Antibody variants against the PH domain of glycosyltransferase 52

The target is the PH domain of Dictyostelium discoideum UDP-sugar-dependent glycosyltransferase 52: DYVLENYLYKKGDFFWKKYWFVLTPDSISWYKSSILKETHYPNGTILLSKIVTVDKLDPEETGKPFCLQIMTNTSIHLIQLDTEPQLEHWYHEINRMQK

The starting antibody Fv, numbered sequentially along each chain: VH: QITLKESGPTLVKPTQTLTLTCTVSGFELIVNITNWIRQPPGKALEWLGVIFNRGIKYYNAAFMSRLTITKDNSKNQVVLTMNNMDPVDTATYYCARVTVRGDSIITAYWGQGTLVTVSS VL: DIQMTQSPSSLSASVGDRVTITCKASQDIDKNLAWYQQKPGKAPKLLIYDASKRYTGVPDRFSGSGYGTDFTFTISSLQPEDIATYFCQQLYNFRRTFGQGTKLEIK

Backbone model:
């Protein structure tokens, strides 16, 4: 069962790239497109149990609005949503399911 | 490009408290995780501790009774305080900051280091 | 804490030689290991992360491998400018611990 899914941007080493993100009670995964979700392994996965922090970032920090930083012991992921309501919704759902 | 510089006294007497400041310039990354690491002359690197953007800290157990790391995000400064200095604490002290490659957290940015001598 | 044990502690080799340094972790750290080069009087410079990935600007002659507890760092053809001390560091948790270092000298 998924909780949320949508196309979101994720920061690579140099550029922001668009991926289909899927939030489940156990994980956040991303795919090159929504079609590939059904037939392929994700391009990446974050287990919710491994998340140390989830932070909403100010536009001054990233140069872009509506950004979310997700950190584990070994990784950091920077994600941009399209609108402030979308940001708030993903932020709250991720935090809710971590508990 | 992130640049780091350690500043503070270069000579400290035994029993005194050392205070070093790491000033971070050229902030381009959201990752605000700063390590303090020292190296006694001719010896290996010793990790002292780390502080995160939200203030979570981890210390090397050997030093935690006399070590404090704090930060002021508004000044882009991280401060190391080490009580009861002893001549064996003579070392070059480095601050170092992480970055991200392929989502992995790595320690790629190091200050030039500052030699702190503890002697009468 | 996770203990990192390097060997050898020092090594002499000739220009052009293949140099191998090992690092052993006291517990499984997957591939979460970095290698650093430190020249006298200078800060460490990151060479390898995630056991095998070269950091930006690091020459091809430097490589790393390993998984779990046993890790290897290799210089495929030693150059004069590679004289330095080399350190491994575990990246598995935020209590970043270092190996004791390997001093590399040219014969």
């Amino acid at each position: 069962d998924y909780v949320l899914e949508n196309y979101l941007y994720k920061k690579g080493d140099f550029f922001w790239k668009k991926y289909w993100f899927v939030l489940t009670p156990d994980s956040i995964s991303w795919y090159k497109s929504s079609i590939l979700k059904e037939t392929h392994y994700p391009n990446g996965t974050i287990l919710l149990s491994k998340i140390v922090t989830v932070d909403k970032l100010d536009p001054e920090e990233t140069g872009k609005p509506f950004c979310l930083q997700i950190m584990t012991n070994t990784s950091i992921h920077l994600i941009q949503l399209d609108t402030e309501p979308q940001l708030e919704h993903w932020y709250h759902e991720i935090n809710r399911m971590q508990k | 490009q992130i640049t780091l510089k350690e500043s503070g006294p270069t000579l400290v007497k035994p029993t005194q408290t050392l205070t070093l400041t790491c000033t971070v310039s050229g902030f381009e990354l959201i990752v605000n995780i700063t390590n303090w690491i020292r190296q006694p002359p001719g010896k290996a690197l010793e990790w002292l501790g780390v502080i995160f953007n939200r203030g979570i800290k981890y210390y090397n157990a050997a030093f935690m009774s006399r070590l404090t790391i704090t930060k002021d995000n508004s000044k882009n400064q991280v401060v190391l305080t080490m009580n009861n200095m002893d001549p064996v604490d003579t070392a070059t002290y480095y601050c170092a900051r992480v970055t991200v490659r392929g989502d992995s957290i790595i320690t790629a940015y190091w200050g030039q280091g500052t030699l702190v001598t503890v002697s009468s | 804490d996770i203990q990192m044990t390097q060997s050898p502690s020092s090594l002499s080799a000739s220009v052009g030689d293949r140099v191998t340094i090992t690092c052993k972790a006291s517990q499984d750290i997957d591939k979460n290991l970095a290698w650093y080069q430190q020249k006298p009087g200078k800060a460490p410079k990151l060479l390898i992360y995630d056991a095998s990935k070269r950091y930006t600007g690091v020459p091809d002659r430097f490589s790393g491998s390993g998984y779990g507890t046993d890790f290897t760092f290799t210089i495929s053809s030693l150059q004069p400018e590679d004289i330095a001390t080399y350190f491994c560091q575990q990246l598995y948790n935020f209590r970043r611990t270092f190996g004791q270092g390997t001093k590399l000298e040219i014969k």

All structures and binding effects described here are computed, not measured.

Trial 1. Is it true that VH p.Gly102Ser + p.Asp103Gly leaves binding unaffected? Prediction: Yes, essentially, and the starting design remains the current lead. VH Ser102 keeps a backbone hydrogen bond to target Asp13. VH Gly103 retains the backbone bond to target Ile76 but gives up a salt bridge with Lys10 and packing against His77. Elsewhere, VL Phe94 picks up target Met71.

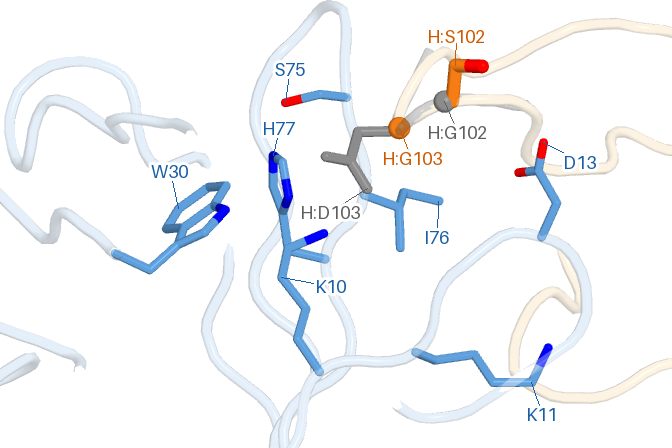
VH p.Gly102Ser + p.Asp103Gly, with old side chains gray, new ones orange, and target residues including Lys10, Asp13 and His77 blue. Only one of the repeated predictions is pictured each time, with dashes for its possible hydrogen bonds; the discussion ignores those that don't recur across predictions.

Trial 2. Consider VH p.Arg101Tyr + VL p.Phe94Gln. Does it raise, lower or preserve binding? Prediction: It lowers it sharply. Beforehand, VH Arg101 only grazes target Asp13, while VL Phe94 rests on target Val52 and Asn73. The variant cannot be placed reliably, so lost aromatic packing is only a possible cause.

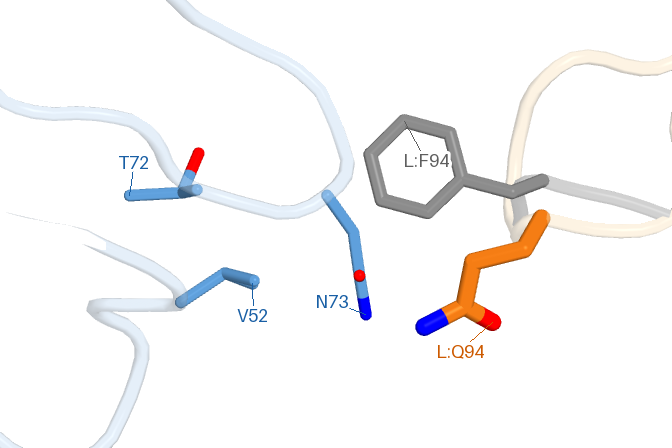
VL p.Phe94Gln, overlaid on the earlier design's pose, beside target Val52 and Asn73.

Trial 3. Does VH p.Ile30Lys + p.Ile105Thr make the antibody a weaker binder? Prediction: Yes, much weaker. In the current lead, VH Ile30 contacts target Glu61, Thr62 and Leu78, and VH Ile105 lies along target Thr74, Ser75 and Ile76. More polar side chains may suit this packing poorly, but the variant's position is too uncertain to tell.

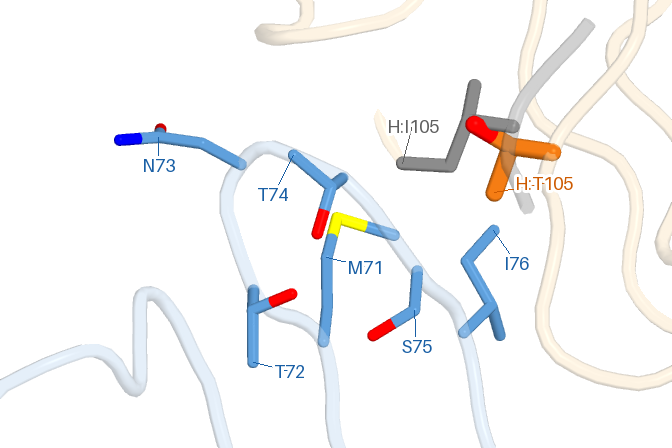
VH p.Ile105Thr beside target Thr74, Ser75 and Ile76.

Trial 4. Does VL p.Phe94Thr cost anything in binding? Prediction: Yes, binding weakens. No dependable model of the new contacts emerges. Small, polar threonine probably cannot cover target Val52 and Asn73 as the phenyl ring does.

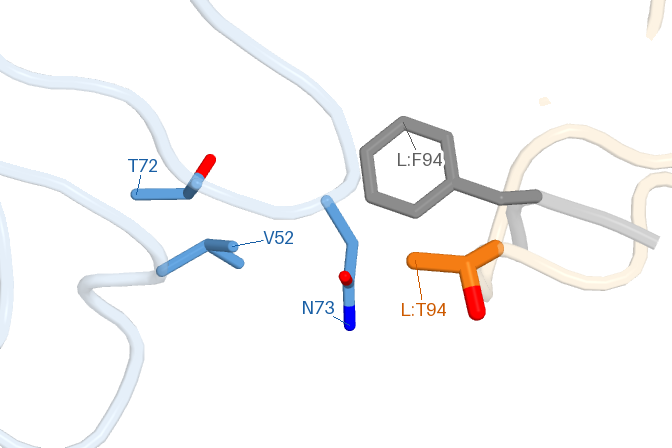
VL p.Phe94Thr near target Val52, Thr72 and Asn73.

Trial 5. Is it true that VH p.Gly102Ser alone leaves binding unaffected? Prediction: No, binding rises greatly, and this becomes the current lead. Both residues make the same backbone hydrogen bond to target Asp13, so contacts do not explain the gain. Serine may steady CDR-H3 by restricting its backbone. Comparison with trial 1 implies that VH p.Asp103Gly cancels the benefit.

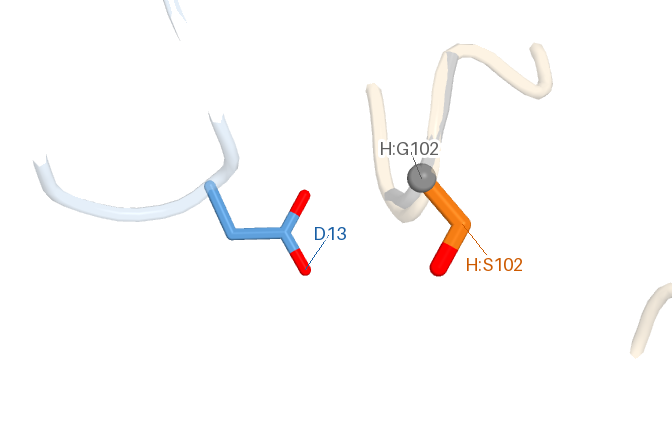
VH p.Gly102Ser beside target Asp13.

Trial 6. Consider VH p.Ile30Tyr + p.Asp103Gly. Does it raise, lower or preserve binding? Prediction: It lowers it. VH Tyr30 stays against target Leu78, adding contact with Ile76 and a backbone bond with Glu61, while VL Phe94 gains target Val52. VH Gly103 again lets go of target Lys10 and His77, which plausibly outweighs those additions.

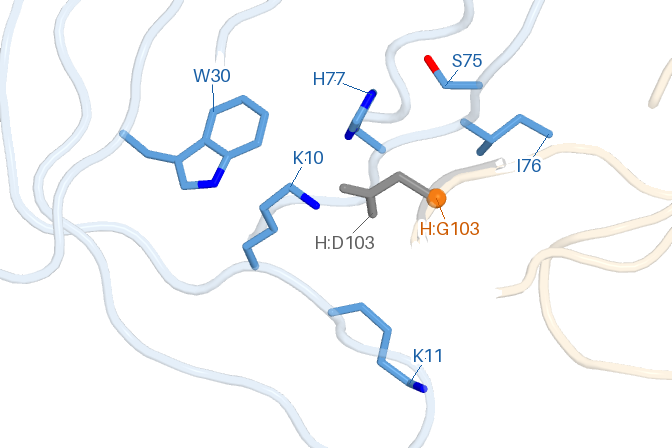
VH p.Asp103Gly near target Lys10, Ile76 and His77.

Trial 7. Does VH p.Asp103Gly + VL p.Asn32Tyr make the antibody a weaker binder? Prediction: Yes, far weaker. VL residue 32 meets target Thr74 either way. VH Gly103 loses the salt bridge to target Lys10, the packing against His77 and even the backbone bond to Ile76, making it the likelier cause.

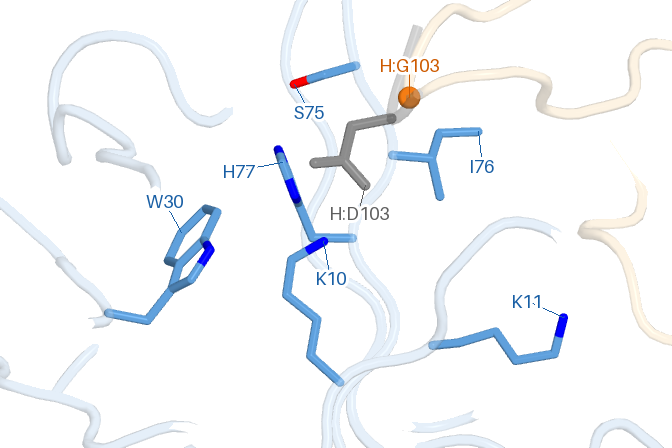
VH p.Asp103Gly with target Lys10, Ser75, Ile76 and His77.

Trial 8. Does VH p.Ile33Leu + p.Asp103Glu cost anything in binding? Prediction: Yes, a great deal. The contacts do not show why. VH Glu103 keeps all of aspartate's partners, VH Leu33 meets target Met71 more fully than isoleucine does, and VH Tyr58 and VL Phe94 both gain target Val52. Glutamate's extra length or leucine's different branching might strain the fit.

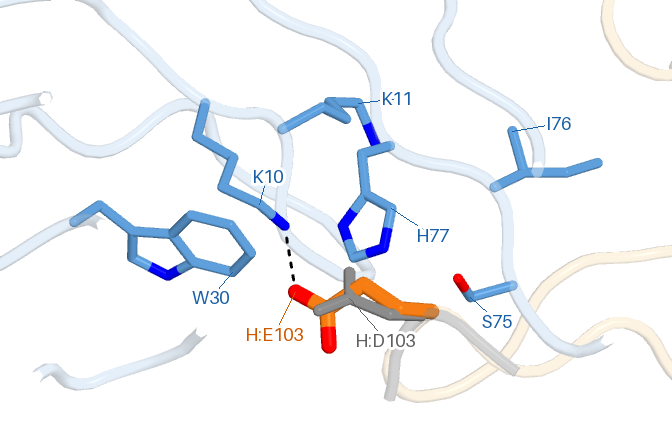
VH p.Asp103Glu near target Lys10, Ile76 and His77.

Trial 9. Is it true that VH p.Leu29Arg + VL p.Asn32Tyr leaves binding unaffected? Prediction: No, binding rises, and both replacements join the current lead. VH Arg29 trades leucine's packing against target Thr62 for a glancing contact with Glu60, while VL Tyr32 keeps target Thr74. VH Ile30 gains target Glu61, and VL Phe94 gains target Val52. Positive charge may suit the target's acidic Glu60 and Glu61, although neither replacement is tested alone.

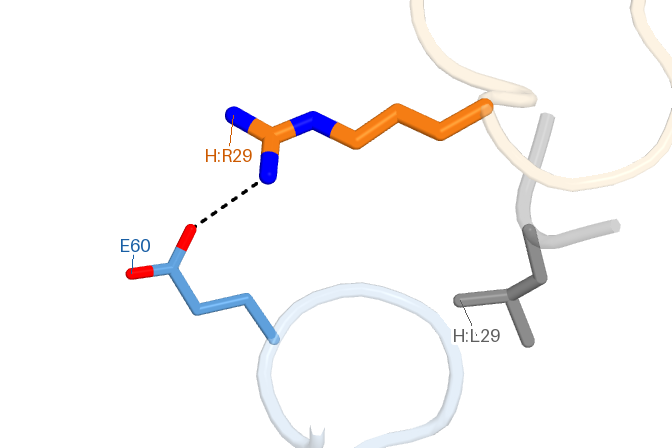
VH p.Leu29Arg near target Glu60, with the earlier binder overlaid on the variant's pose.

Trial 10. Consider VH p.Phe52Leu + p.Ile105Met. Does it raise, lower or preserve binding? Prediction: It roughly preserves it, and the current lead stays. VH Leu52 largely withdraws from target Met71, while VH Met105 spreads onto target Met71 and Asn73 but loses the backbone bond with Thr74. VL Arg96 also loses its hydrogen bond to the backbone of target Asn73. Broader packing may offset these losses.

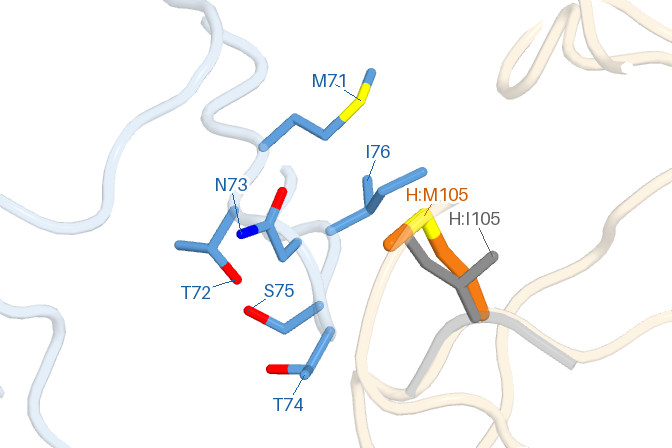
VH p.Ile105Met along target Met71 to Ile76.

Trial 11. Does VH p.Ile30Tyr + p.Phe52Leu make the antibody a weaker binder? Prediction: No, a stronger one, which becomes the current lead. Where VH Ile30 touches target Glu61 and Leu78, tyrosine lies against Lys11, Thr62 and Leu78 and makes a backbone hydrogen bond to Gln69. VH Leu52 again only brushes target Met71, and VL Phe94 loses target Val52. The tyrosine ring's reach is a plausible explanation, though its effect is not isolated.

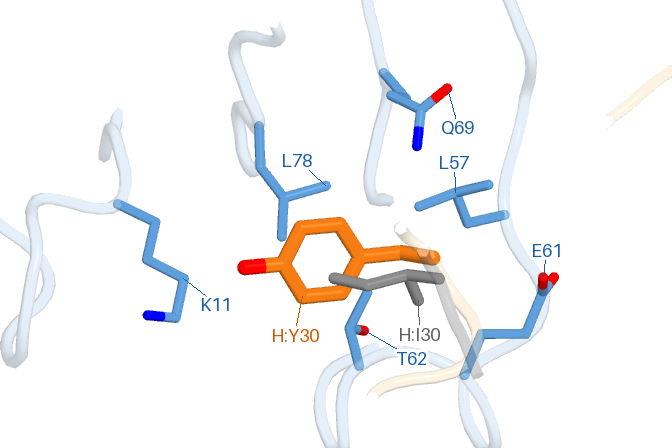
VH p.Ile30Tyr among target Lys11, Thr62, Gln69 and Leu78.

Trial 12. Does VL p.Tyr92Val cost anything in binding? Prediction: No appreciable cost; binding holds, and the current lead is unchanged. Both side chains merely skim target Asn73 and Thr74, suggesting that the ring contributes little here.

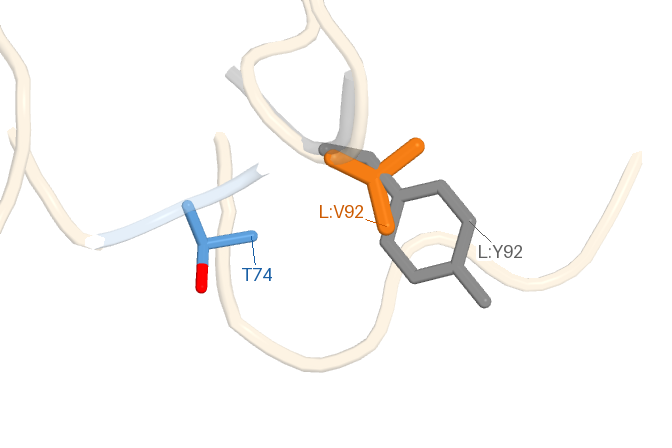
VL p.Tyr92Val near target Thr74.

Trial 13. Is it true that VH p.Arg54Phe + p.Asp103Tyr leaves binding unaffected? Prediction: No, binding drops steeply. VH Phe54 still touches target Asp55, and VH Tyr103 touches target Lys10 and His77, but both salt bridges disappear. VH Arg101 also loses its packing against target Asp13. Neutral rings apparently cannot stand in for the two charge pairs.

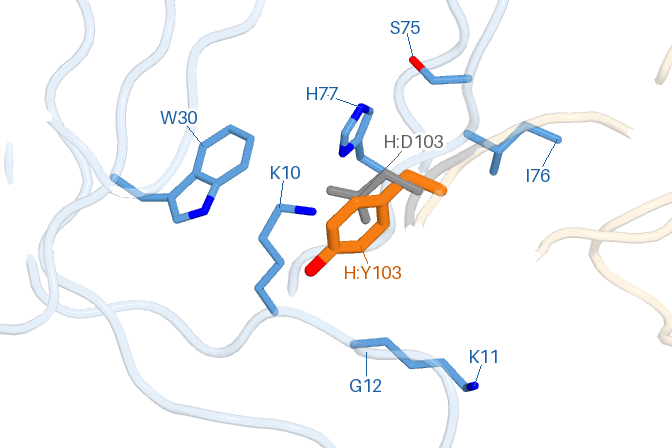
VH p.Asp103Tyr near target Lys10, Ile76 and His77.

Trial 14. Consider VH p.Asp103Met + VL p.Tyr92Pro. Does it raise, lower or preserve binding? Prediction: It lowers it greatly. VH Met103 keeps target Ile76 and His77 and reaches Trp30, but has no charge to pair with Lys10. VL residue 92 stays peripheral, though proline could distort CDR-L3 and add to the loss.

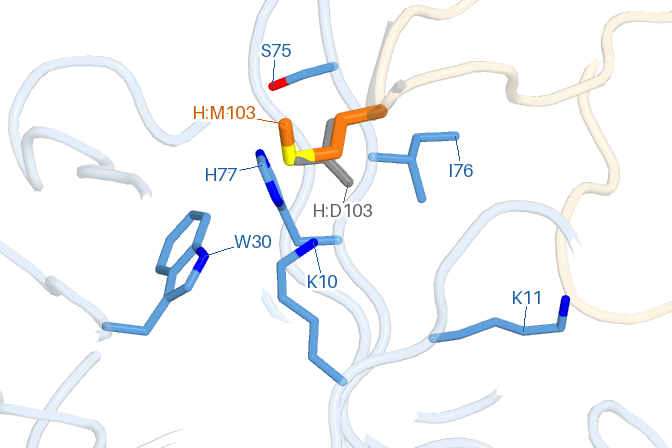
VH p.Asp103Met near target Lys10, Trp30 and His77.

Trial 15. Does VH p.Asp103Gly + VL p.Tyr92Asp make the antibody a weaker binder? Prediction: Yes, weaker. VL Asp92, like tyrosine, scarcely reaches target Asn73 and Thr74. VH Gly103 keeps only the backbone bond to target Ile76, so the missing Lys10 and His77 contacts are the more probable cause.

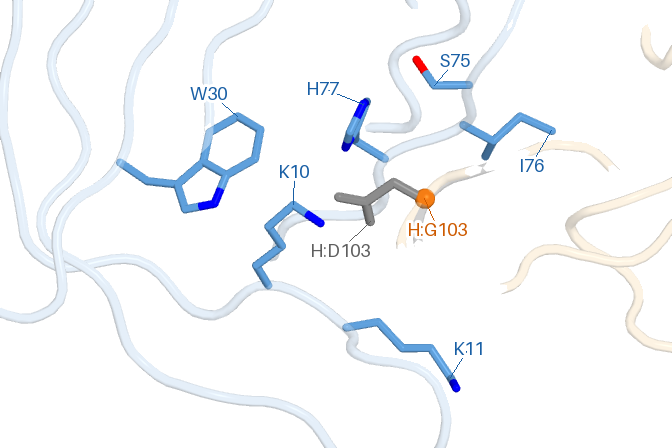
VH p.Asp103Gly beside target Lys10, Ile76 and His77.

Trial 16. Does VH p.Tyr30Phe + p.Asp103Thr cost anything in binding? Prediction: Yes, binding falls. VH Phe30, lacking the hydroxyl, retains only target Leu78, and VH Thr103 forfeits the salt bridge to target Lys10. VH Arg101 loses its packing against target Asp13, and VH Ile105 its backbone bond with target Thr74. Either replacement could be responsible.

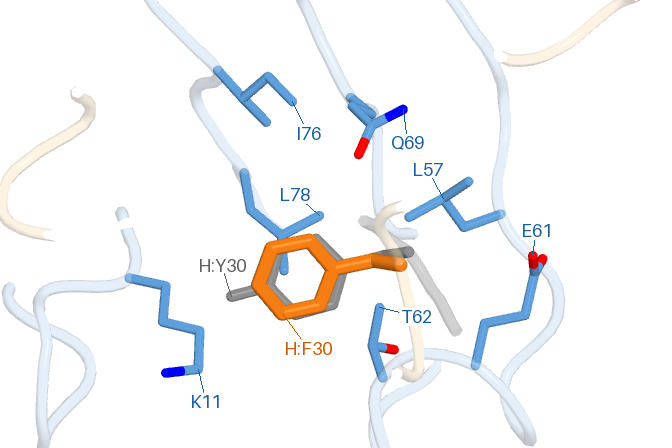
VH p.Tyr30Phe among target Lys11, Thr62, Gln69 and Leu78.

The best design overall comes from trial 11 and is predicted to bind far better than the start, through a confidently modelled interface. It carries VH p.Leu29Arg + p.Ile30Tyr + p.Phe52Leu + p.Gly102Ser + VL p.Asn32Tyr.

Its sequence: VH: QITLKESGPTLVKPTQTLTLTCTVSGFERYVNITNWIRQPPGKALEWLGVILNRGIKYYNAAFMSRLTITKDNSKNQVVLTMNNMDPVDTATYYCARVTVRSDSIITAYWGQGTLVTVSS VL: DIQMTQSPSSLSASVGDRVTITCKASQDIDKYLAWYQQKPGKAPKLLIYDASKRYTGVPDRFSGSGYGTDFTFTISSLQPEDIATYFCQQLYNFRRTFGQGTKLEIK

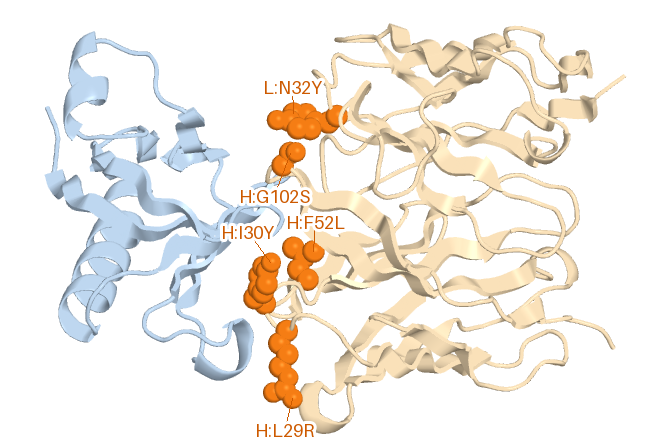
The whole final complex, with the target pale blue, the binder pale orange and side chains that differ from the start as orange spheres.

What does this target want from a binder? The predictions favor a CDR-H3 that pairs backbone to backbone with target Thr74 and Ile76. In that loop they prefer serine over glycine at VH 102, aspartate at VH 103 opposite target Lys10, and a hydrophobic residue such as isoleucine at VH 105. Around it, the favored design sets VH Tyr30 against target Lys11, Thr62 and Leu78, VH Arg54 against target Asp55, and VL Phe94 against target Met71 and Asn73. VH Arg29, by the acidic helix, and VL Tyr32 help as a pair, while VH 52 and VL 92 appear to tolerate smaller hydrophobic residues.

The predictions disfavor polar replacements for VL Phe94, VH Lys30 combined with Thr105, and giving up the salt bridges. No variant that replaces VH Asp103 comes out ahead, even with glutamate, although each also carries a second replacement.